The surface in question belongs to a histidine phosphatase family protein from Bacteria, one of a family of enzymes that use a catalytic histidine to handle phosphate groups. The binder, a minibinder of 72 residues, covers a strand near the end of the target's chain, the loops beside it and part of a helix.

Target sequence: MNNLFLRHGEVQNLKNIQYGSLPGYFLSEKGVLQAKKIGKLIKKDYKIKKIISSPLLRARETALAVNESLGLDITYSQNLTEWPGVSNWHGLTIEEIKLTADYKSYNEKSITLIKTKEPLEKVYERVFKLFSNNTDTLFISHQDTIRAFTYFYLKDENFSINRPYHCELQLIKNQNILSMTV

Starting binder sequence: MKEKYTLKVQFPKEGKAFEKIKEAIEENGGELEDVEVIEDGNSQTFILEVVINPETFSTMMSHLEKIIEEIQ

Modelled complex:
Amino acid sequence: MNNLFLRHGEVQNLKNIQYGSLPGYFLSEKGVLQAKKIGKLIKKDYKIKKIISSPLLRARETALAVNESLGLDITYSQNLTEWPGVSNWHGLTIEEIKLTADYKSYNEKSITLIKTKEPLEKVYERVFKLFSNNTDTLFISHQDTIRAFTYFYLKDENFSINRPYHCELQLIKNQNILSMTV
Amino acid sequence: MKEKYTLKVQFPKEGKAFEKIKEAIEENGGELEDVEVIEDGNSQTFILEVVINPETFSTMMSHLEKIIEEIQ
Repeated sequence: MNNLFLRHGEVQNLKNIQYGSLPGYFLSEKGVLQAKKIGKLIKKDYKIKKIISSPLLRARETALAVNESLGLDITYSQNLTEWPGVSNWHGLTIEEIKLTADYKSYNEKSITLIKTKEPLEKVYERVFKLFSNNTDTLFISHQDTIRAFTYFYLKDENFSINRPYHCELQLIKNQNILSMTV
Repeated sequence: MKEKYTLKVQFPKEGKAFEKIKEAIEENGGELEDVEVIEDGNSQTFILEVVINPETFSTMMSHLEKIIEEIQ
């Protein structure tokens, strides 16, 4: 079973907004290059038979750029969309978010202490449905959705530090994570 | 011809796992330029900057994958 997770590439974000699950953020030039580079690595080193991607624009663009080298079927699943997070952070700058009470819990403590409309456990469940029903699949998703999956799947205390970089490719081996960025 | 890769390896705190990882990198002609260690709870995350020839990168990664699979 060779399932891989990939966080979408860098997005164009001139105002440094926490875009969370917001639509409409497209890849920067660097993000496109990141996606093309990791696509070549995946083609060379891993046997992937299909791509399942979040339908959000930044993930779709990443999927298309990665697939330049792979030439695989792409399907889109709402189960890979970003965790909606703390809803009052959407549209705020990073500076504004740092002033909120929930920022400390997100950054320094277990993220499970944050009250949200979609608990991280539910994010894990929707991703696990895809993970358990597919093999040799590249899943293209988002920072906190991937973190929620690895946190619960691995029974891991590392949510606060396991933050995938843009276009970070993650492999889960037993109870451990090996990842790479190009 | 060498390229730089950022690798992350997350595993339970264990005194010899990092040495095995470093040996695998070096045995495959990789050069470990930087190491950052982050500890939280009972686990460690190593962030590694590795310079290696792309043609031997696959062999190095296969070796690392085996090492990581053996960590409980």

The target strand I177 to T181 offers its backbone for pairing and the nonpolar side chains L178 and M180 for packing. Around it lie charged and polar groups: D45 and Y46 near one helix, D156 and E157 in a loop, and E168 and K173 on neighbouring strands. In the starting design, the binder's strand 1 pairs with the target strand through T6, K8 and Q10, while its helix 2 lays F57, M61 and E65 across L41, M180 and K173.

All of this is computed, not measured: a structure prediction model supplies the shapes, and its own rating of the interface is used to infer what each edit does. Each mutant is compared with the parent, the best design so far.

### Trial 1: N42H

The binder's N42 sits in a loop, only just within reach of the target's E157. Might the N42H mutant be expected to bind the target more poorly?

Result: No; predicted binding is similar, and the parent stays. H42 now packs against E157, but this one extra contact at the rim probably adds little.

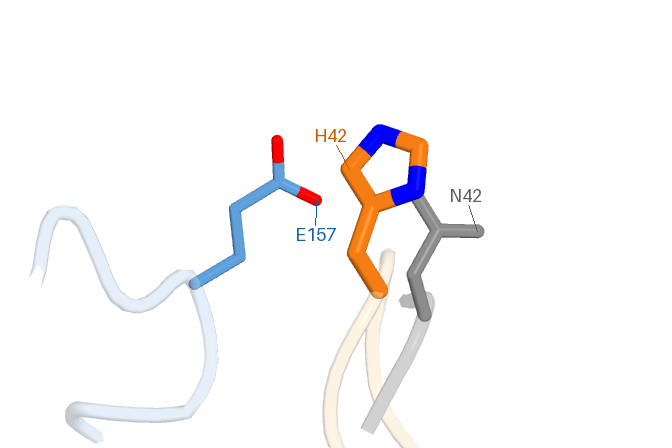
Close-up of N42H beside the target's E157, with the old side chain gray, the new one orange and the target blue. In every panel, a dashed line is a polar contact in that particular model; the text goes by what most predictions agree on, which may be fewer bonds.

### Trial 2: T6N

T6 is in the binder's strand 1, where its backbone pairs with the backbone of the target's T181. Characterise the effect of T6N on binding to the target.

Result: Unfavourable: predicted binding suffers, and the parent stays. N6 keeps the pairing with T181, but the binder's K8 no longer packs on the target's Y165 and E168. A likely reason is that asparagine suits a strand less well than threonine and disturbs its neighbour.

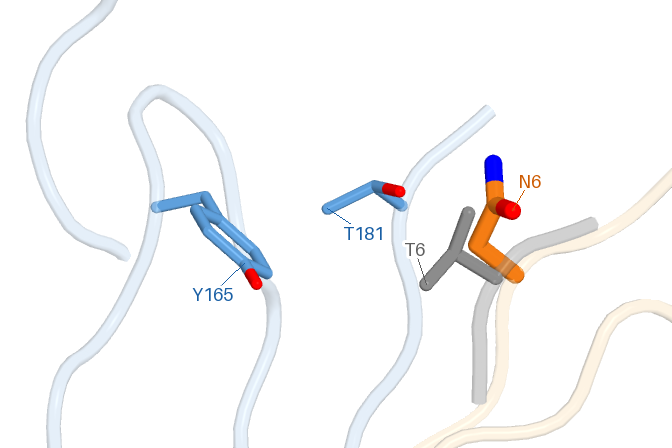
Close-up of T6N with the target's Y165 and T181.

### Trial 3: I38Y

I38 lies in the binder's strand 2 and only grazes the target's I161. Tag the I38Y mutant with one of: better, worse, tie.

Result: Tie, by prediction; the parent stays. Y38 has no steady contact with the target. The larger aromatic ring finds nothing to hold, and since I38 contributed little, little is lost.

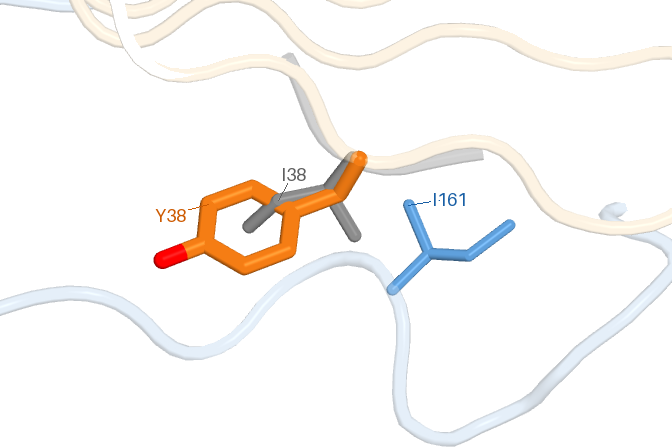
Close-up of I38Y with the target's I161.

### Trial 4: M61E

M61, on the binder's helix 2, packs on the target's L178 and M180. How does the M61E mutant stack up against the parent on binding?

Result: Behind it, according to the prediction; the parent stays. E61 hydrogen-bonds to the target's Y46 and packs on Y46 and L178, but the contact with M180 goes, and the binder's E65 loses its own hydrogen bond to Y46. The binder's Y5 gains packing on L41. The likely cost is a charged side chain placed where a nonpolar one had nonpolar partners.

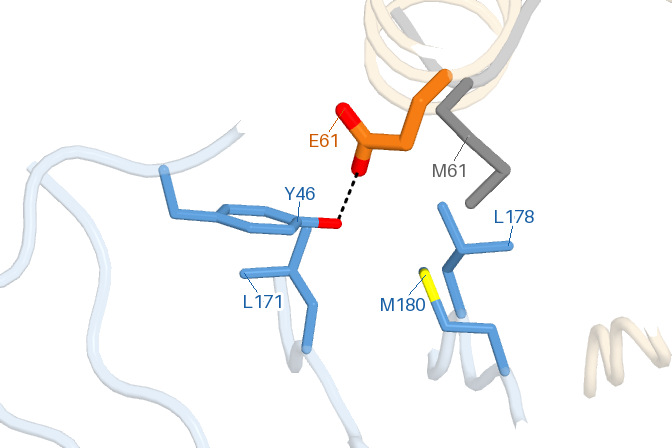
Close-up of M61E with the target's Y46, L171, L178 and M180.

### Trial 5: S43A

S43 is in the binder's strand 3, barely in touch with the target's D156. True or false: the S43A mutant binds the target less tightly than the parent does.

Result: False; predicted binding is roughly equal, and the parent stays. A43 comes only marginally close to I161. The binder's N42 gains hydrogen bonds to E157, through both backbone and side chain, yet the prediction does not shift. Serine's hydroxyl was probably doing little here.

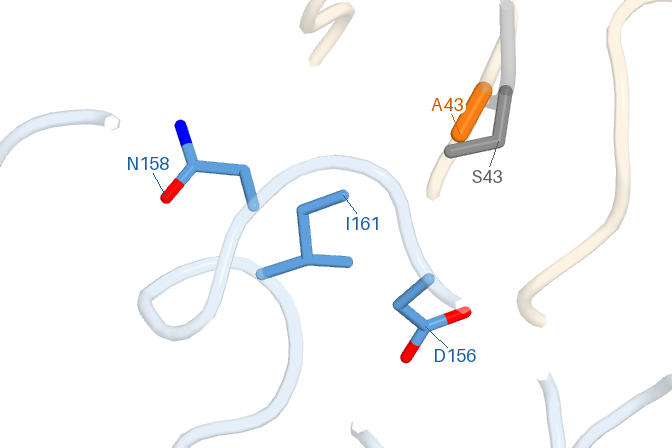
Close-up of S43A with the target's D156, N158 and I161.

### Trial 6: E55D

E55, in a binder loop, comes just near the target's K44. Say we engineer E55D into the binder. Gain, loss, or no real change in binding?

Result: No real change is predicted, and the parent stays. D55 remains just as marginal to K44, though the backbone of the binder's E69 loses a hydrogen bond to N174. The edit keeps the negative charge and only shortens the side chain, which fits a small effect.

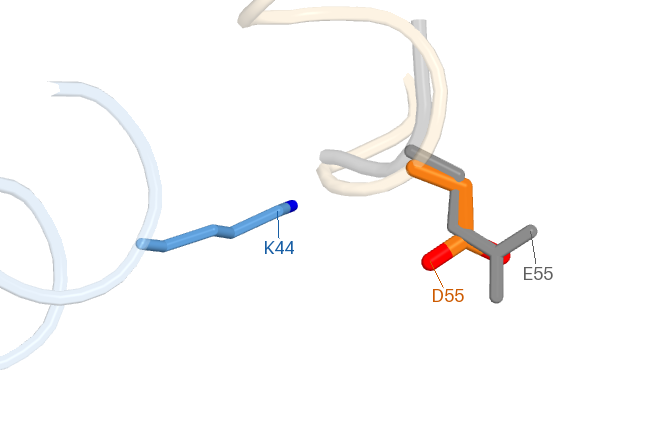
Close-up of E55D with the target's K44.

### Trial 7: F11M

F11, in the binder's strand 1, packs on the target's N176. Might the F11M mutant be expected to bind the target more poorly?

Result: No; it is predicted to bind better, and F11M is carried into the new parent. The contacts don't explain why. M11 itself only skims Q175 and N176. Elsewhere, the binder's Y5 gains packing on L41 and the backbone of N42 a hydrogen bond to E157, while E65 loses its hydrogen bond to Y46 and the backbone of E69 its bond to N174. S58 exchanges a hydrogen bond to D45 for packing on it.

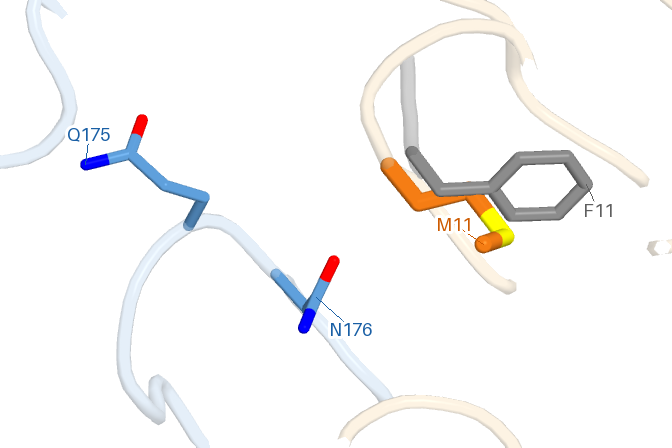
Close-up of F11M with the target's Q175 and N176.

### Trial 8: K8Q

K8, in the binder's strand 1, forms a salt bridge with the target's E168, hydrogen-bonds to the backbone of R163, packs on Y165 and E168, and pairs backbone to backbone with S179. Characterise the effect of K8Q on binding to the target.

Result: Strongly unfavourable: predicted binding suffers badly, and the parent stays. Of all those contacts, Q8 keeps only the backbone pairing with S179. Glutamine is polar but uncharged, so it cannot replace the salt bridge to E168, the likeliest source of the loss.

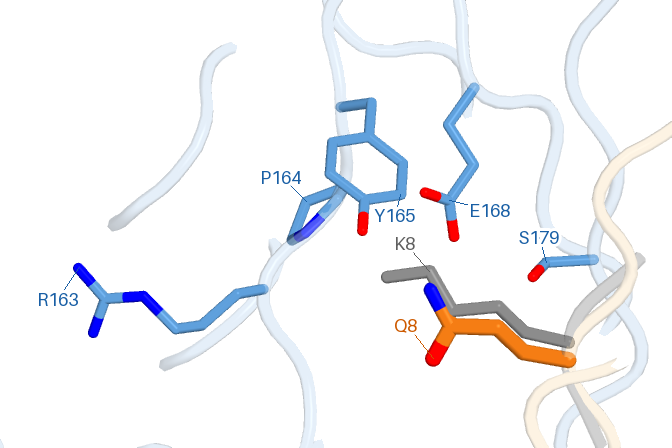
Close-up of K8Q with the target's R163, P164, Y165, E168 and S179.

### Trial 9: T6V

T6 still pairs through its backbone with the target's T181. Tag the T6V mutant with one of: better, worse, tie.

Result: Tie, by prediction; the parent stays. V6 keeps the pairing. The binder's S58 gains a hydrogen bond to D45, while Y5 loses its packing on L41 and N42 its backbone bond to E157. Valine is close to threonine in size and shape and also suits a strand, which may be why it is tolerated where asparagine was not.

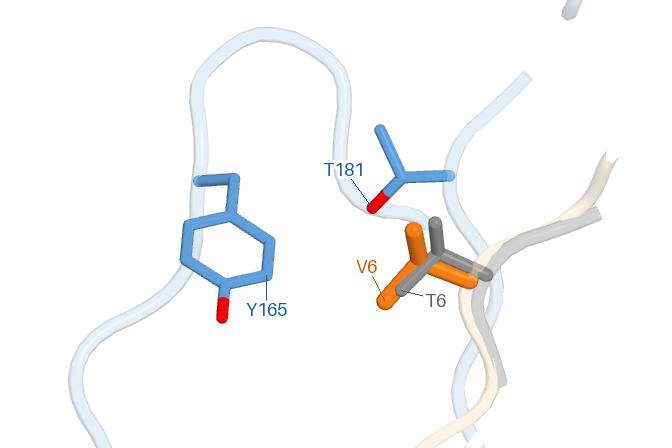
Close-up of T6V with the target's Y165 and T181.

### Trial 10: N42P

In the current parent, the backbone of the binder's N42 hydrogen-bonds to the target's E157. How does the N42P mutant stack up against the parent on binding?

Result: Roughly level, as predicted; the parent stays. P42 loses that hydrogen bond and only brushes E157. A single bond in this loop seems to carry little weight.

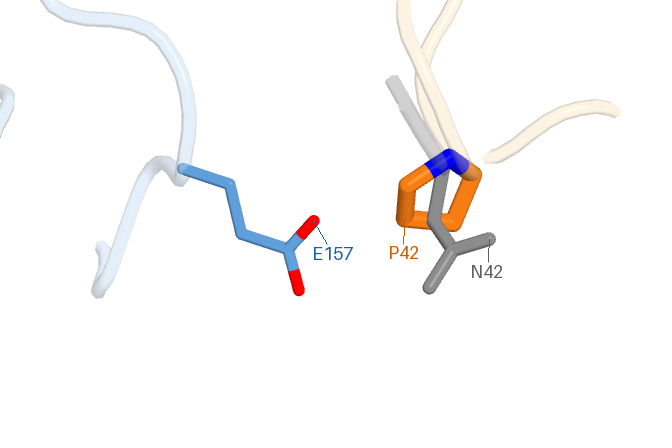
Close-up of N42P with the target's E157.

### Trial 11: N42D

The same binder residue, with the same backbone hydrogen bond to the target's E157, now takes a negative charge. True or false: the N42D mutant binds the target less tightly than the parent does.

Result: False; predicted binding is roughly equal, and the parent stays. D42 loses the hydrogen bond and sits near the like charge of E157, and the binder's E65 loses its salt bridge with K173. Like charges repel, so a penalty would be reasonable; the contacts don't explain why none appears.

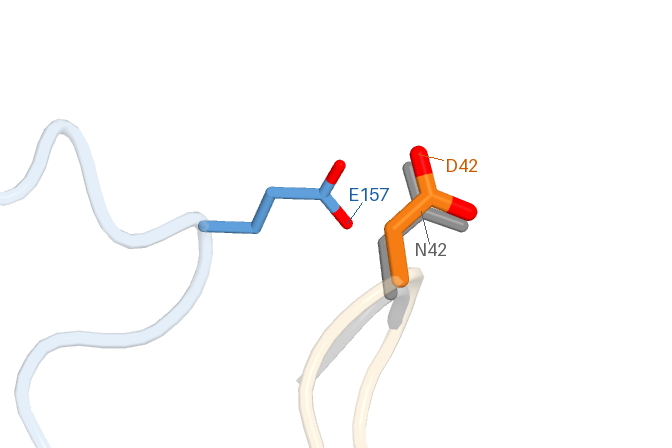
Close-up of N42D with the target's E157.

### Trial 12: M61L

M61, on helix 2, still packs on the target's L178 and M180. Say we engineer M61L into the binder. Gain, loss, or no real change in binding?

Result: No real change is predicted, and the parent stays. L61 packs on D45, Y46 and M180 but no longer on L178. The binder's E65 trades its salt bridge with K173 for a hydrogen bond to Y46, and S58 now hydrogen-bonds to D45 instead of packing on it. One nonpolar side chain replaces another, which probably preserves what matters here.

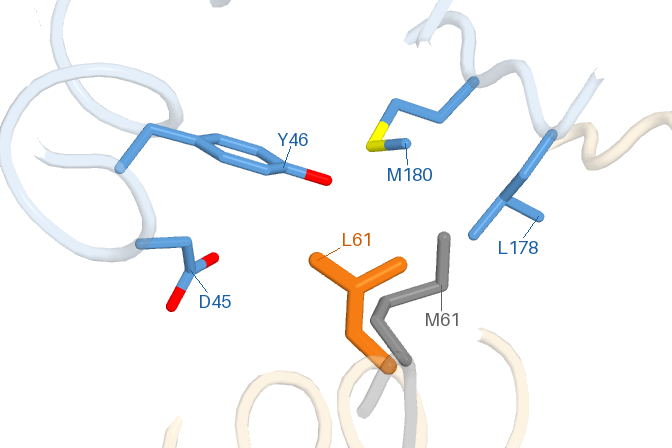
Close-up of M61L with the target's D45, Y46, L178 and M180.

### Trial 13: Q10Y

Q10, in the binder's strand 1, hydrogen-bonds to the target's D156, packs on I161 and I177, and pairs with I177 through its backbone. Might the Q10Y mutant be expected to bind the target more poorly?

Result: No; it is predicted to bind better, and Q10Y joins F11M in the new parent. Y10 keeps the hydrogen bond and the pairing, and packs more widely, on L154, D156, I161, N176 and I177. The binder's E69 also gains a hydrogen bond to N174. The larger aromatic side chain probably helps by covering more of the nonpolar surface.

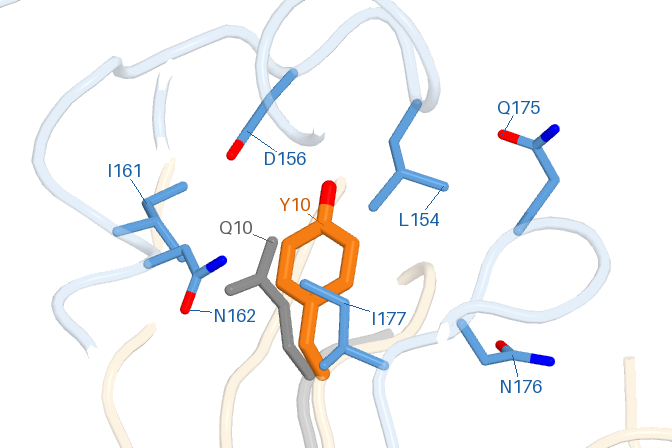
Close-up of Q10Y with the target's L154, D156, I161, N162, Q175, N176 and I177.

### Trial 14: S43R

S43, in strand 3, only skirts the target's D156 and I161. Characterise the effect of S43R on binding to the target.

Result: Favourable: predicted binding improves, and S43R joins F11M and Q10Y in the new parent. R43 forms a salt bridge with D156 and hydrogen-bonds to the backbone of Q175. The binder's N42 also gains contacts with E157, while Y10 stops packing on N176 and P12 on Q175. The likely reason is a positive charge meeting the negative D156.

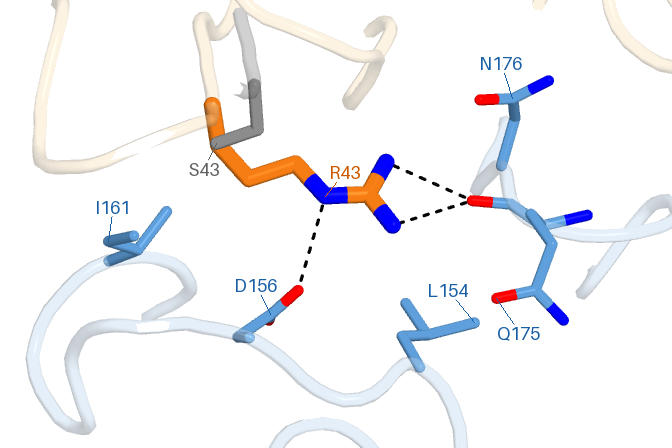
Close-up of S43R with the target's L154, D156, I161, Q175 and N176.

### Trial 15: Y10S

Y10 now packs on the target's L154, D156, I161, N162 and I177, hydrogen-bonds to D156, and pairs with I177 through its backbone. Tag the Y10S mutant with one of: better, worse, tie.

Result: Tie, by prediction; the parent stays, keeping Y10. S10 retains only the pairing and packing with I177. The binder's N42 loses its contacts with E157, while P12, S58 and E69 each gain one elsewhere. With R43 present, the tyrosine may matter less than it first did, though the contacts don't settle why.

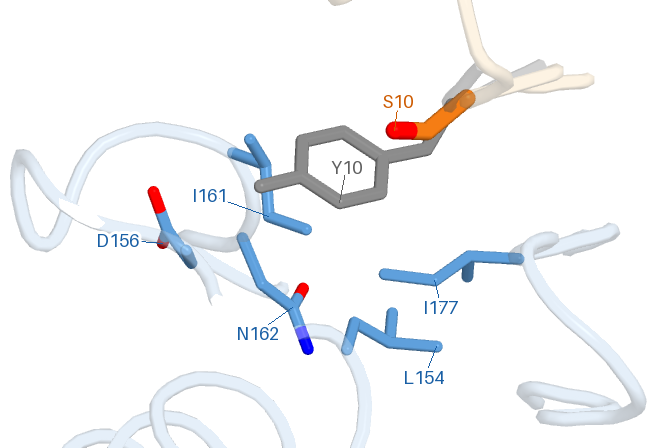
Close-up of Y10S with the target's L154, D156, I161, N162 and I177.

### Trial 16: R43L

R43 holds the target's D156 in a salt bridge and hydrogen-bonds to the backbone of Q175. How does the R43L mutant stack up against the parent on binding?

Result: Far behind it, by prediction; the parent stays. L43 packs on D156 and I161, and the binder's M11, E65 and I68 gain some packing, but the salt bridge and the bond to Q175 are gone. Leucine has no charge to offer D156, which probably accounts for much of the loss.

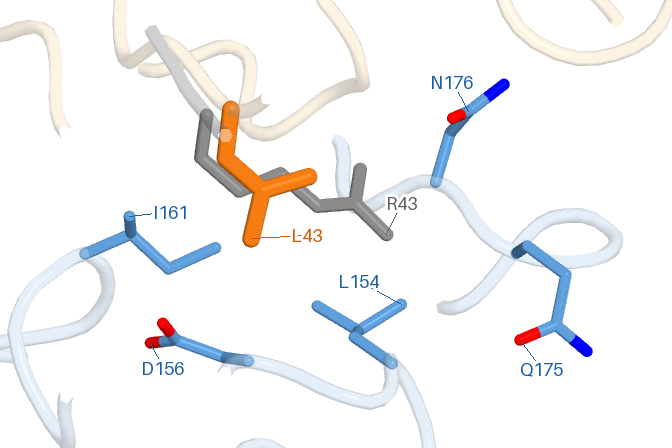
Close-up of R43L with the target's L154, D156, I161, Q175 and N176.

### The best design and what the target wants

The overall best is the parent carrying F11M/Q10Y/S43R, predicted to bind far better than the starting design.

Final binder sequence: MKEKYTLKVYMPKEGKAFEKIKEAIEENGGELEDVEVIEDGNRQTFILEVVINPETFSTMMSHLEKIIEEIQ

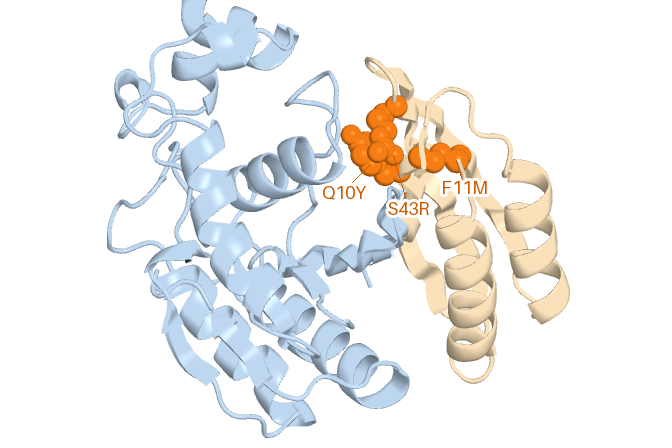
The whole final complex, with the target pale blue, the binder pale orange and the side chains that differ from the start shown as orange spheres.

The predictions favor matching charge at two places. Binder position 8 needs a lysine for the target's E168, and glutamine is a poor stand-in. Position 43 rewards an arginine facing D156; serine and alanine did equally little there, and leucine fell far short of arginine.

Position 61 should stay nonpolar against M180: methionine and leucine are level, while glutamate is worse. Position 6 accepts threonine or valine, but asparagine is best avoided, even though the backbone pairing survives it.

Two lessons are less firm. Tyrosine at position 10 helped before R43 arrived, yet serine matched it afterwards. Methionine beat phenylalanine at position 11 for no visible reason. Positions 38, 42 and 55 tolerated every edit tried, so they are less promising places to seek gains.